# Mutating a nanobody against Coenzyme PQQ synthesis D

The target was Coenzyme PQQ synthesis D from Intrasporangium.

Target sequence: MSEVVVRAVEAVDELVVDGEGVVLLGDASGGRVVRLSPLGLAVRSLTRDGMPLGALGAHLAAEFGVPEDGDLEGAVRAVVDDLAAQGLVEVEPEGGGA

Starting nanobody (VHH), numbered sequentially along the chain: QVQLVESGGGLVQAGGSLRLSCAASGRTSSILAMGWFRQAPGKERESVAAIDLIFGSTHYADSVKGRFTISRDNSKNTVYLQMNSLKPEDTAVYYCAAAKSIVYIGEEDFDYWGQGTQVTVSS

Here is the predicted structure of the unmutated complex.
């Protein structure tokens, strides 16, 4: 089964202070400063060069534990969906050539 | 559409403990994080602690690390702030806040706010 790849959106600048990330996202019209929680920072760090969703889930479970309801896959998807909506990661389909 | 109600504030001697509660009601399914802020007289409101509602990851201000613990009761839509080893400088109005995103921890990232509960730590 094809598995999506999660990739951190390239930042203009990124600073980590006391376990928090501060990311400058921008374009020619100006930048947006985003403060990352430990969870958001972890996802961006893990996906800098792209990471399959399943591997990302395994890493997050190792760092933060499995969610109380046991639905790791659902939790990882919820986190990735939120980060993608904020422009912090992109979701890439794996393979497929079309 | 989300209401947040804090409780548990009060007067306590330095070195003592308090447990704050924040109950969320209304359209709570849109909330992805909750947190506590505080504002002392004459100071700007500052972040104290936050927790994401997906993995339960936590963040603390340096001034409270090791003394305060944020936690969540999934069955009650409630978060708690356990405050130990309280100091007079912890005196403030404590506000519960909720966010629709897990990536922001600043005051401007929180969409819903409670009315606050007073914590007073006497020396």
């Amino acid at each position: 089964m094809s598995e999506v790849v999660v990739r951190a959106v390239e930042a203009v600048d990124e600073l980590v202070v006391d376990g928090e990330g501060v990311v400058l996202l921008g374009d020619a019209s100006g930048g947006r400063v985003v403060r990352l929680s430990p969870l958001g920072l972890a996802v961006r760090s893990l996906t800098r060069d792209g990471m399959p969703l399943g591997a990302l889930g395994a890493h997050l479970a190792a760092e933060f534990g499995v969610p109380e309801d046991g639905d790791l896959e659902g939790a990882v998807r919820a986190v990735v969906d939120d980060l993608a909506a904020q422009g912090l990661v992109e979701v890439e389909p794996e393979g497929g050539g079309a | 559409q989300v209401q947040l109600v804090e409780s548990g504030g009060g007067l306590v001697q330095a070195g003592g403990s308090l447990r704050l509660s924040c109950a969320a009601s209304g359209r709570t399914s849109s909330i992805l994080a909750m947190g506590w802020f505080r504002q002392a007289p004459g100071k700007e409101r500052e972040s104290v602690a936050a927790i994401d509602l997906i993995f339960g990851s936590t963040h603390y201000a340096d001034s409270v690390k090791g003394r305060f613990t944020i936690s969540r009761d999934n069955s009650k839509n409630t978060v708690y702030l356990q405050m130990n080893s309280l100091k007079p400088e912890d005196t403030a109005v404590y506000y519960c806040a909720a966010a629709k995103s897990i990536v922001y921890i600043g005051e401007e990232d929180f969409d819903y706010w409670g009315q606050g509960t007073q914590v007073t730590v006497s020396s």

All structures and binding effects were predicted by computer, and none was measured.

## Mutant 1: I102L

Carrying I102L, the binder was predicted to bind about as well as the starting design, which remained the current lead. In CDR3, Ile102 had touched target Leu39, Val79 and Leu83 while its backbone hydrogen-bonded to Ser37 and Asp82. Leucine contacted only Val79 and Asp82. Binder His59 also lost its hydrogen bond to target Glu20, but binder Ser101 gained one to target Gln86, so gains may have offset losses.

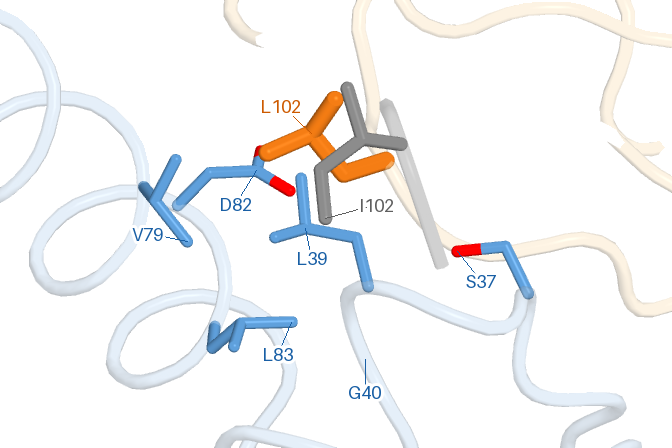
I102L near target Ser37, Leu39, Val79 and Asp82, with the old side chain gray, the new one orange and target residues blue. The close-ups each come from a single predicted structure, whose polar contacts are dashed; the description keeps to bonds found in a majority of the models.

## Mutant 2: Y104W

Swapped into the current lead, Y104W did not appreciably alter predicted binding and was not kept. Tyr104 in CDR3 had only grazed target Val34 and Arg35, whereas tryptophan rested against Ser37. The larger ring seemed to be accommodated without adding anything useful.

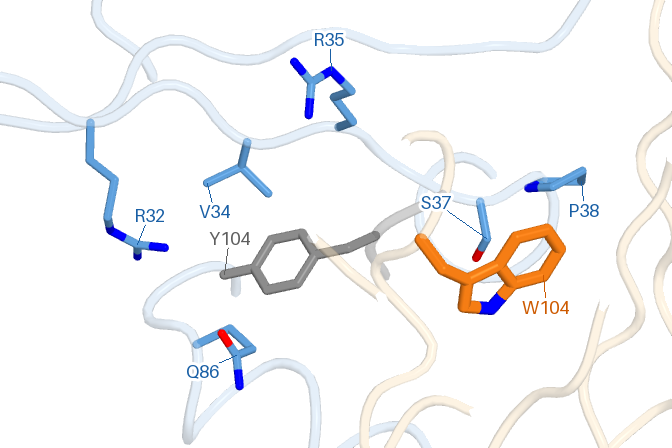
Y104W with target Val34, Arg35 and Ser37.

## Mutant 3: S57P

With S57P, the modelled complex seemed far more loosely bound, and the mutation was dropped. Ser57 in CDR2 had lain against target Phe64. The proline mutant could not be placed reliably, leaving no contacts to compare. Proline restricts the backbone and removes its amide hydrogen, which may have distorted the loop.

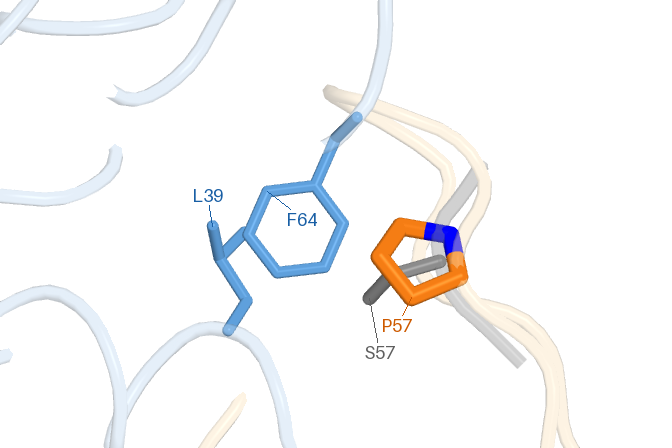
S57P with target Leu39 and Phe64.

## Mutant 4: S57R

The predicted change in binding for S57R was a decrease, so serine stayed. Arginine still touched target Phe64, but binder Asp52 lost contact with target Leu39, and binder Val103 with target Gln86. A long, charged side chain was probably hard to fit beside this hydrophobic patch.

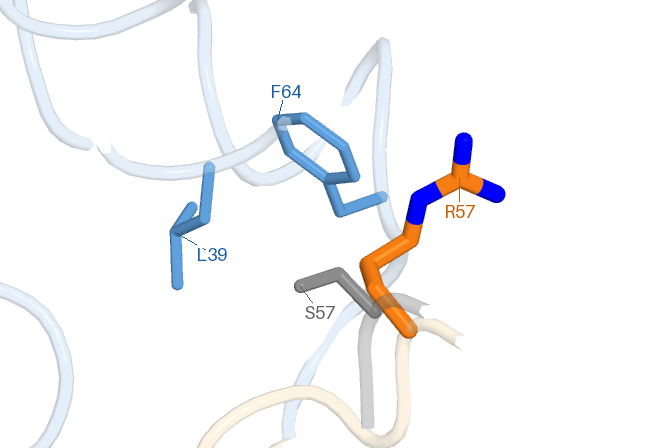
S57R beside target Leu39 and Phe64.

## Mutant 5: Y104Q

The bottom line on Y104Q was that predicted binding was essentially unaffected, and tyrosine was retained. Where tyrosine had skimmed the surface, glutamine touched target Val34 and hydrogen-bonded to Gln86. Meanwhile, binder Ile102 lost target Leu83, and binder Val103 exchanged target Gln86 for Gly40. With both tryptophan and glutamine tolerated, position 104 looked permissive in this background.

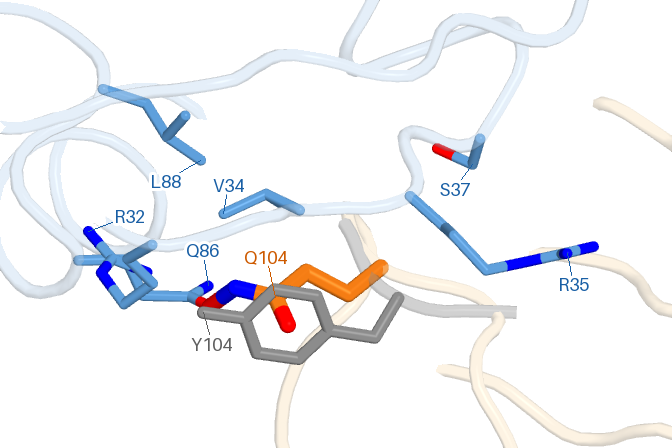
Y104Q among target Val34, Arg35 and Gln86.

## Mutant 6: S57A

Set against the current lead, S57A was predicted to bind better, and it took over as lead. Alanine touched target Phe64 just as serine had, so the contacts alone did not explain the gain. Removing the hydroxyl leaves a small nonpolar group, which plausibly suits an aromatic neighbour without arginine's bulk or proline's backbone constraint.

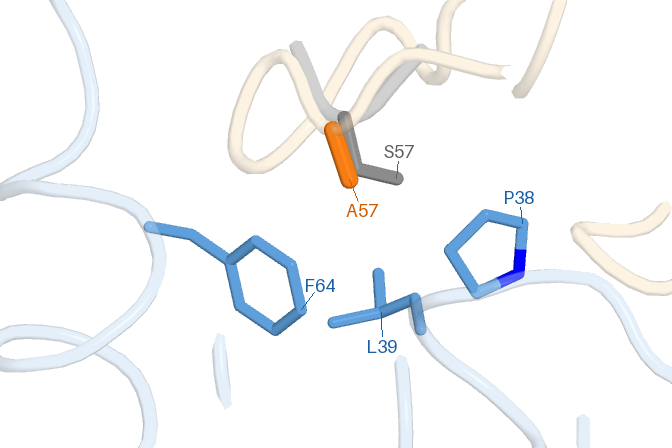
S57A near target Pro38, Leu39 and Phe64.

## Mutant 7: I102L

Carrying I102L on top of Ala57, the binder was about unchanged in predicted binding, and isoleucine stayed. Leucine again gave up target Leu39 and Leu83 while touching Val79 and Asp82. This time both backbone hydrogen bonds, to Ser37 and Asp82, survived, and binder Ser101 again bonded to target Gln86. Isoleucine's particular hydrophobic contacts appeared dispensable.

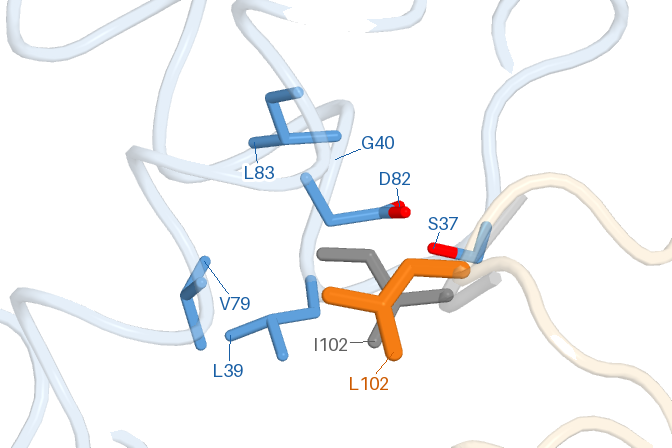
I102L with target Ser37, Leu39, Val79, Asp82 and Leu83.

## Mutant 8: H59K

Introduced into the current lead, H59K impaired predicted binding and was discarded. His59 in CDR2 had hydrogen-bonded to target Glu20 and leaned against Pro38. Lysine reached both and formed a salt bridge with Glu20. That charge pair may not have repaid the cost of immobilising and partly desolvating a flexible lysine, whereas histidine's ring is compact and rigid.

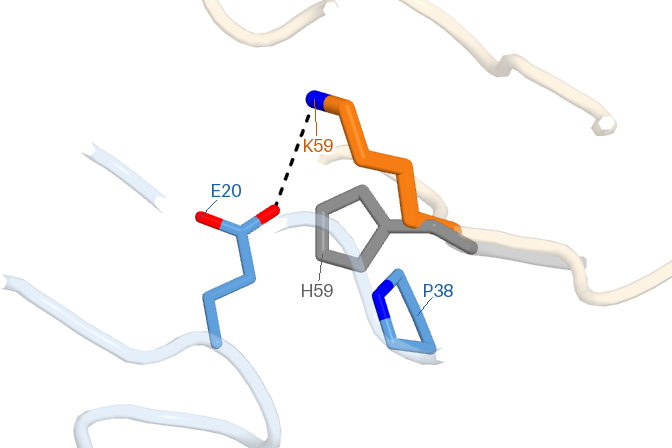
H59K facing target Glu20 and Pro38.

## Mutant 9: V103Y

With V103Y, the predicted complex seemed much more loosely bound, so the lead did not change. In the lead, CDR3 residue Val103 made only glancing contacts, including with target Ser37, Asp82, Leu83 and Leu88. Tyrosine pressed against Leu83 and Leu88. Although these are reasonable partners for an aromatic ring, its bulk may have kept the loop from seating well.

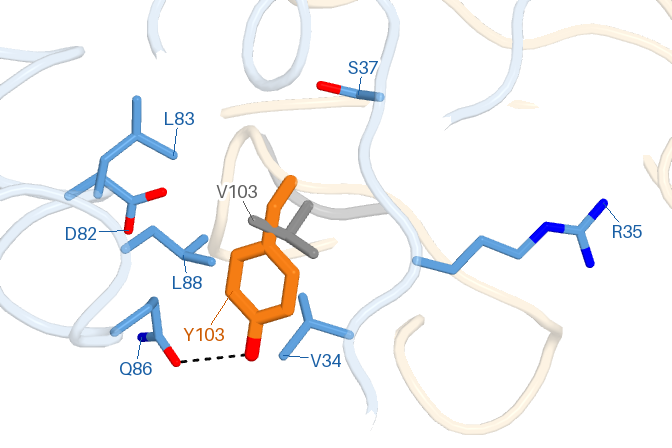
V103Y among target Ser37, Asp82, Leu83 and Leu88.

## Mutant 10: A57F

For A57F, the computed change in binding was a large decrease, and alanine was kept. Phenylalanine extended the contact from target Phe64 to Pro38 and Leu39. Together with the arginine result, this suggested limited room at position 57, where even a hydrophobic side chain had to be small.

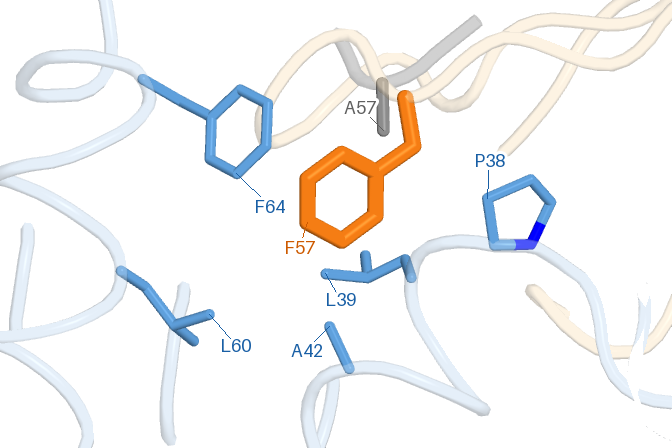
A57F near target Pro38, Leu39 and Phe64.

## Mutant 11: V103W

The verdict on V103W was poorer predicted binding, and it was set aside. Unlike the lightly engaged valine, tryptophan lay against target Asp82, Leu83 and Leu88, hydrogen-bonded to Asp82 and paired its backbone with that of Ser37. Its binder neighbours shifted: Ile102 lost target Leu83, and Tyr104 left target Ser37 for Arg32, Val34 and Gln86. A large ring again seemed to fit poorly, though the new hydrogen bonds may explain why it cost less than tyrosine.

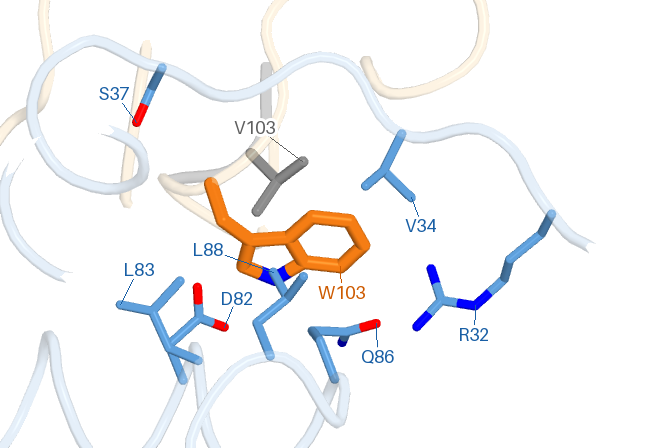
V103W with target Ser37, Asp82, Leu83 and Leu88.

## Mutant 12: I102G

Compared with the current lead, I102G came out better in the prediction and was carried forward with Ala57. Glycine gave up the side-chain contacts with target Leu39, Val79 and Leu83 but kept the backbone hydrogen bonds to Ser37 and Asp82. Next door, the backbone of binder Val103 now bonded to target Ser37. In CDR2, Ile54 gained target Leu39 while Phe55 lost target Val79.

Removing the side chain probably let CDR3 settle closer to the target. That would also explain why leucine, as bulky as isoleucine, had made no difference.

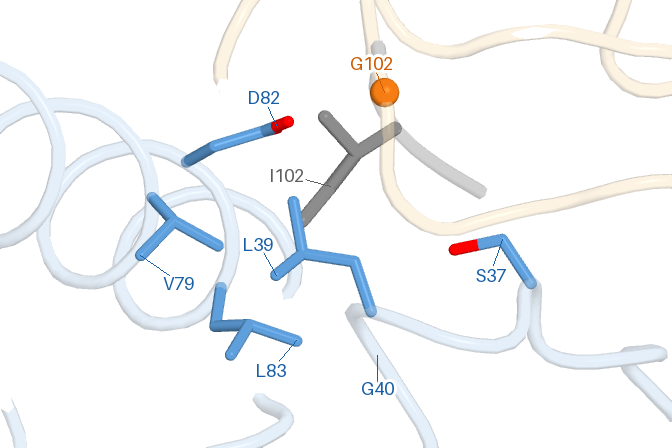
I102G with target Ser37, Leu39, Val79, Asp82 and Leu83.

## Mutant 13: V103A

Carrying V103A, the binder improved in predicted binding and became the current lead, now S57A+I102G+V103A. Alanine shed valine's contacts with target Gly40 and Asp82 but kept Leu83 and the backbone hydrogen bonds to Ser37. Binder Ile54 traded target Leu39 for Ala78, Phe55 regained target Val79, and Ser101 met target Gln86, although Ile105 lost target Leu36. Given the losses with both aromatics, position 103 seemed best served by a small side chain that left its backbone free to approach.

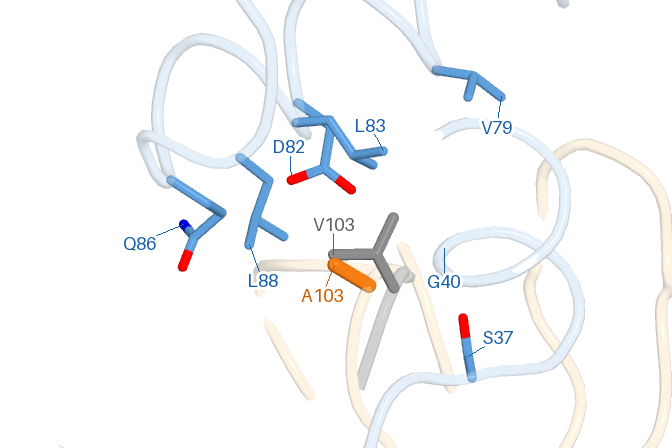
V103A near target Ser37, Gly40, Asp82 and Leu83.

## Mutant 14: F55M

Swapped into the current lead, F55M severely impaired predicted binding and was rejected. Phe55 in CDR2 had sat in a hydrophobic pocket formed by target Leu39, Leu60, Phe64, Pro67, Leu72, Ala75, Val76 and Val79. Methionine no longer reached Ala75, Val76 or Val79. Farther off, binder Asp109 lost its salt bridge to target Arg32, and binder Asp62 came near the like-charged target Asp18. A slim, flexible chain apparently could not anchor the binder as the broad ring had.

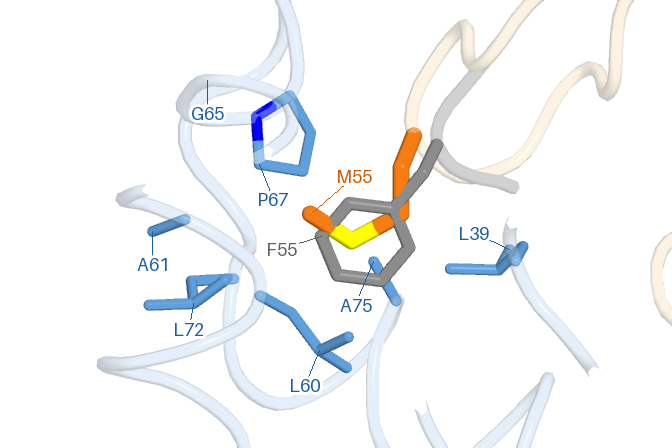
F55M among target Leu39, Leu60, Pro67, Leu72 and Ala75.

## Mutant 15: D109P

With D109P, the modelled complex seemed far less tightly bound, and aspartate stayed. Asp109 in CDR3 had formed a salt bridge with target Arg32, whereas proline made no lasting contact. Among other shifts, binder Ile105 lost its backbone pairing with target Arg35, and binder His59 left target Pro38. The lost charge and the stiffened loop could both have contributed, and this mutant could not separate them.

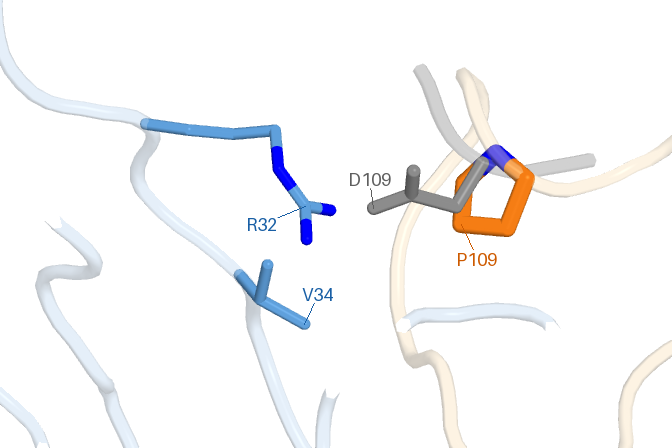
D109P with target Arg32 and Val34.

## Mutant 16: I54L

The predicted change in binding for I54L was negligible, so the lead stood. Ile54 in CDR2 had covered Ala75, Ala78 and Val79 on a target helix. Leucine kept Ala78 and Val79 but missed Ala75. This nonpolar surface seemed to accept either branching pattern.

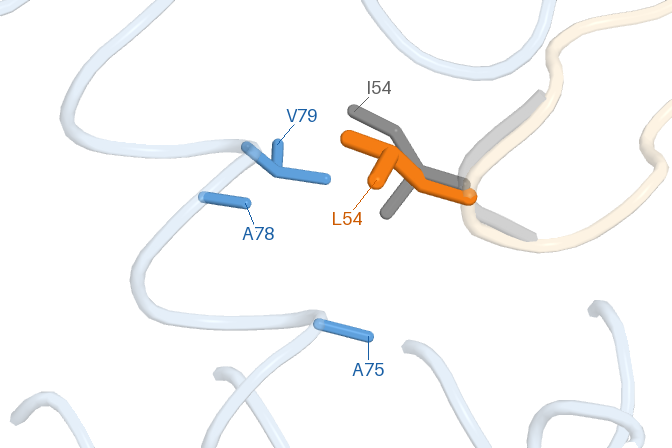
I54L against target Ala75, Ala78 and Val79.

## Mutant 17: G106K

The upshot of G106K was much poorer predicted binding, and it was not adopted. Gly106 in CDR3 had only brushed target Arg35. Lysine lay along Arg35 and formed a salt bridge with target Glu20. However, the bridge from binder Asp109 to target Arg32 disappeared, as did contacts from binder Ser101 to target Gln86 and binder Tyr104 to target Leu36. The added side chain may have displaced the loop, besides placing a positive charge next to arginine.

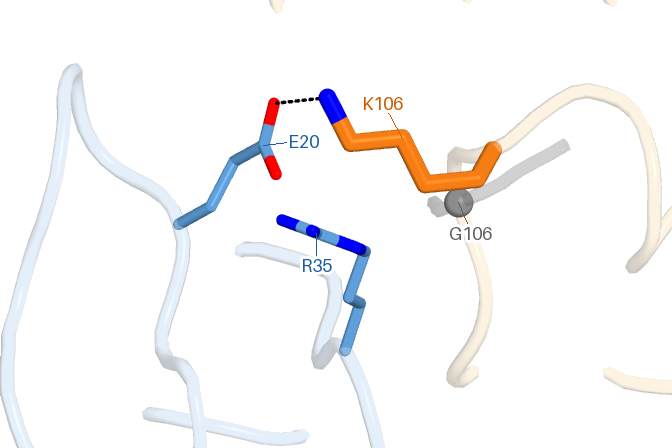
G106K near target Glu20 and Arg35.

## Mutant 18: G106E

Relative to the current lead, G106E was predicted to bind worse, and glycine was retained. Glutamate turned the faint contact with target Arg35 into a salt bridge, so the contacts did not account for the loss. Since both charges fared worse, the loop may need glycine's small size or backbone freedom here. Complementing Arg35 perhaps made glutamate less costly than lysine.

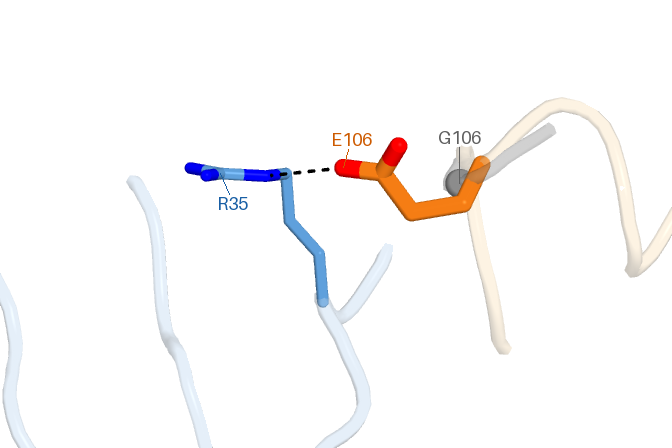
G106E beside target Arg35.

## The final design

The best design overall was S57A+I102G+V103A. It was predicted to bind far better than the starting nanobody, with a confidently modelled interface, and each retained mutation had made a side chain smaller.

Final sequence: QVQLVESGGGLVQAGGSLRLSCAASGRTSSILAMGWFRQAPGKERESVAAIDLIFGATHYADSVKGRFTISRDNSKNTVYLQMNSLKPEDTAVYYCAAAKSGAYIGEEDFDYWGQGTQVTVSS

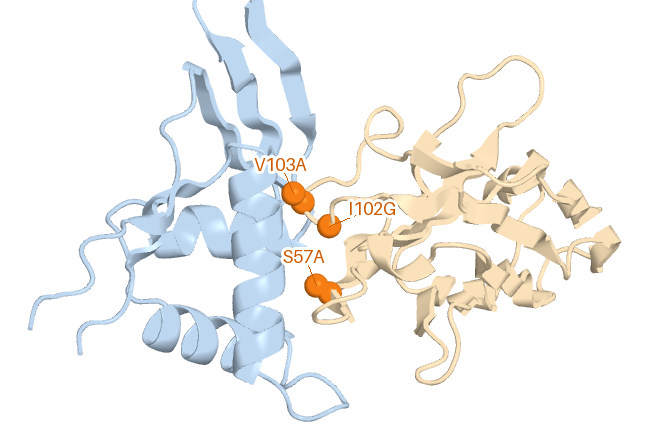
The whole final complex, with the target pale blue, the binder pale orange and the side chains that differ from the start as orange spheres.

## What this target wants from a binder

The predictions favored a hydrophobic anchor in CDR2. Binder Phe55 filled the pocket around target Leu39, Leu60, Phe64, Leu72 and Val79, and methionine was a poor substitute. Beside it, position 54 accepted isoleucine or leucine, position 57 did best with alanine against target Phe64, and histidine was preferred to lysine at position 59, facing target Glu20.

In CDR3, they favored close backbone contact. Glycine at 102 and alanine at 103 appeared to let the main chain hydrogen-bond along target Ser37 and Asp82, while binder Ile105 paired with the backbone of target Arg35. Gly106 was best left alone, as was Asp109 with its salt bridge to target Arg32. Position 104 tolerated tryptophan and glutamine, though only in the starting background was this tested.

The predictions disfavored bulky side chains at 57 and 103, proline at 57 and 109, and either charge at 106. Added contacts were an unreliable guide: larger rings and new salt bridges repeatedly came with weaker predicted binding, while the gains came from trimming side chains that seemed to hinder a close fit.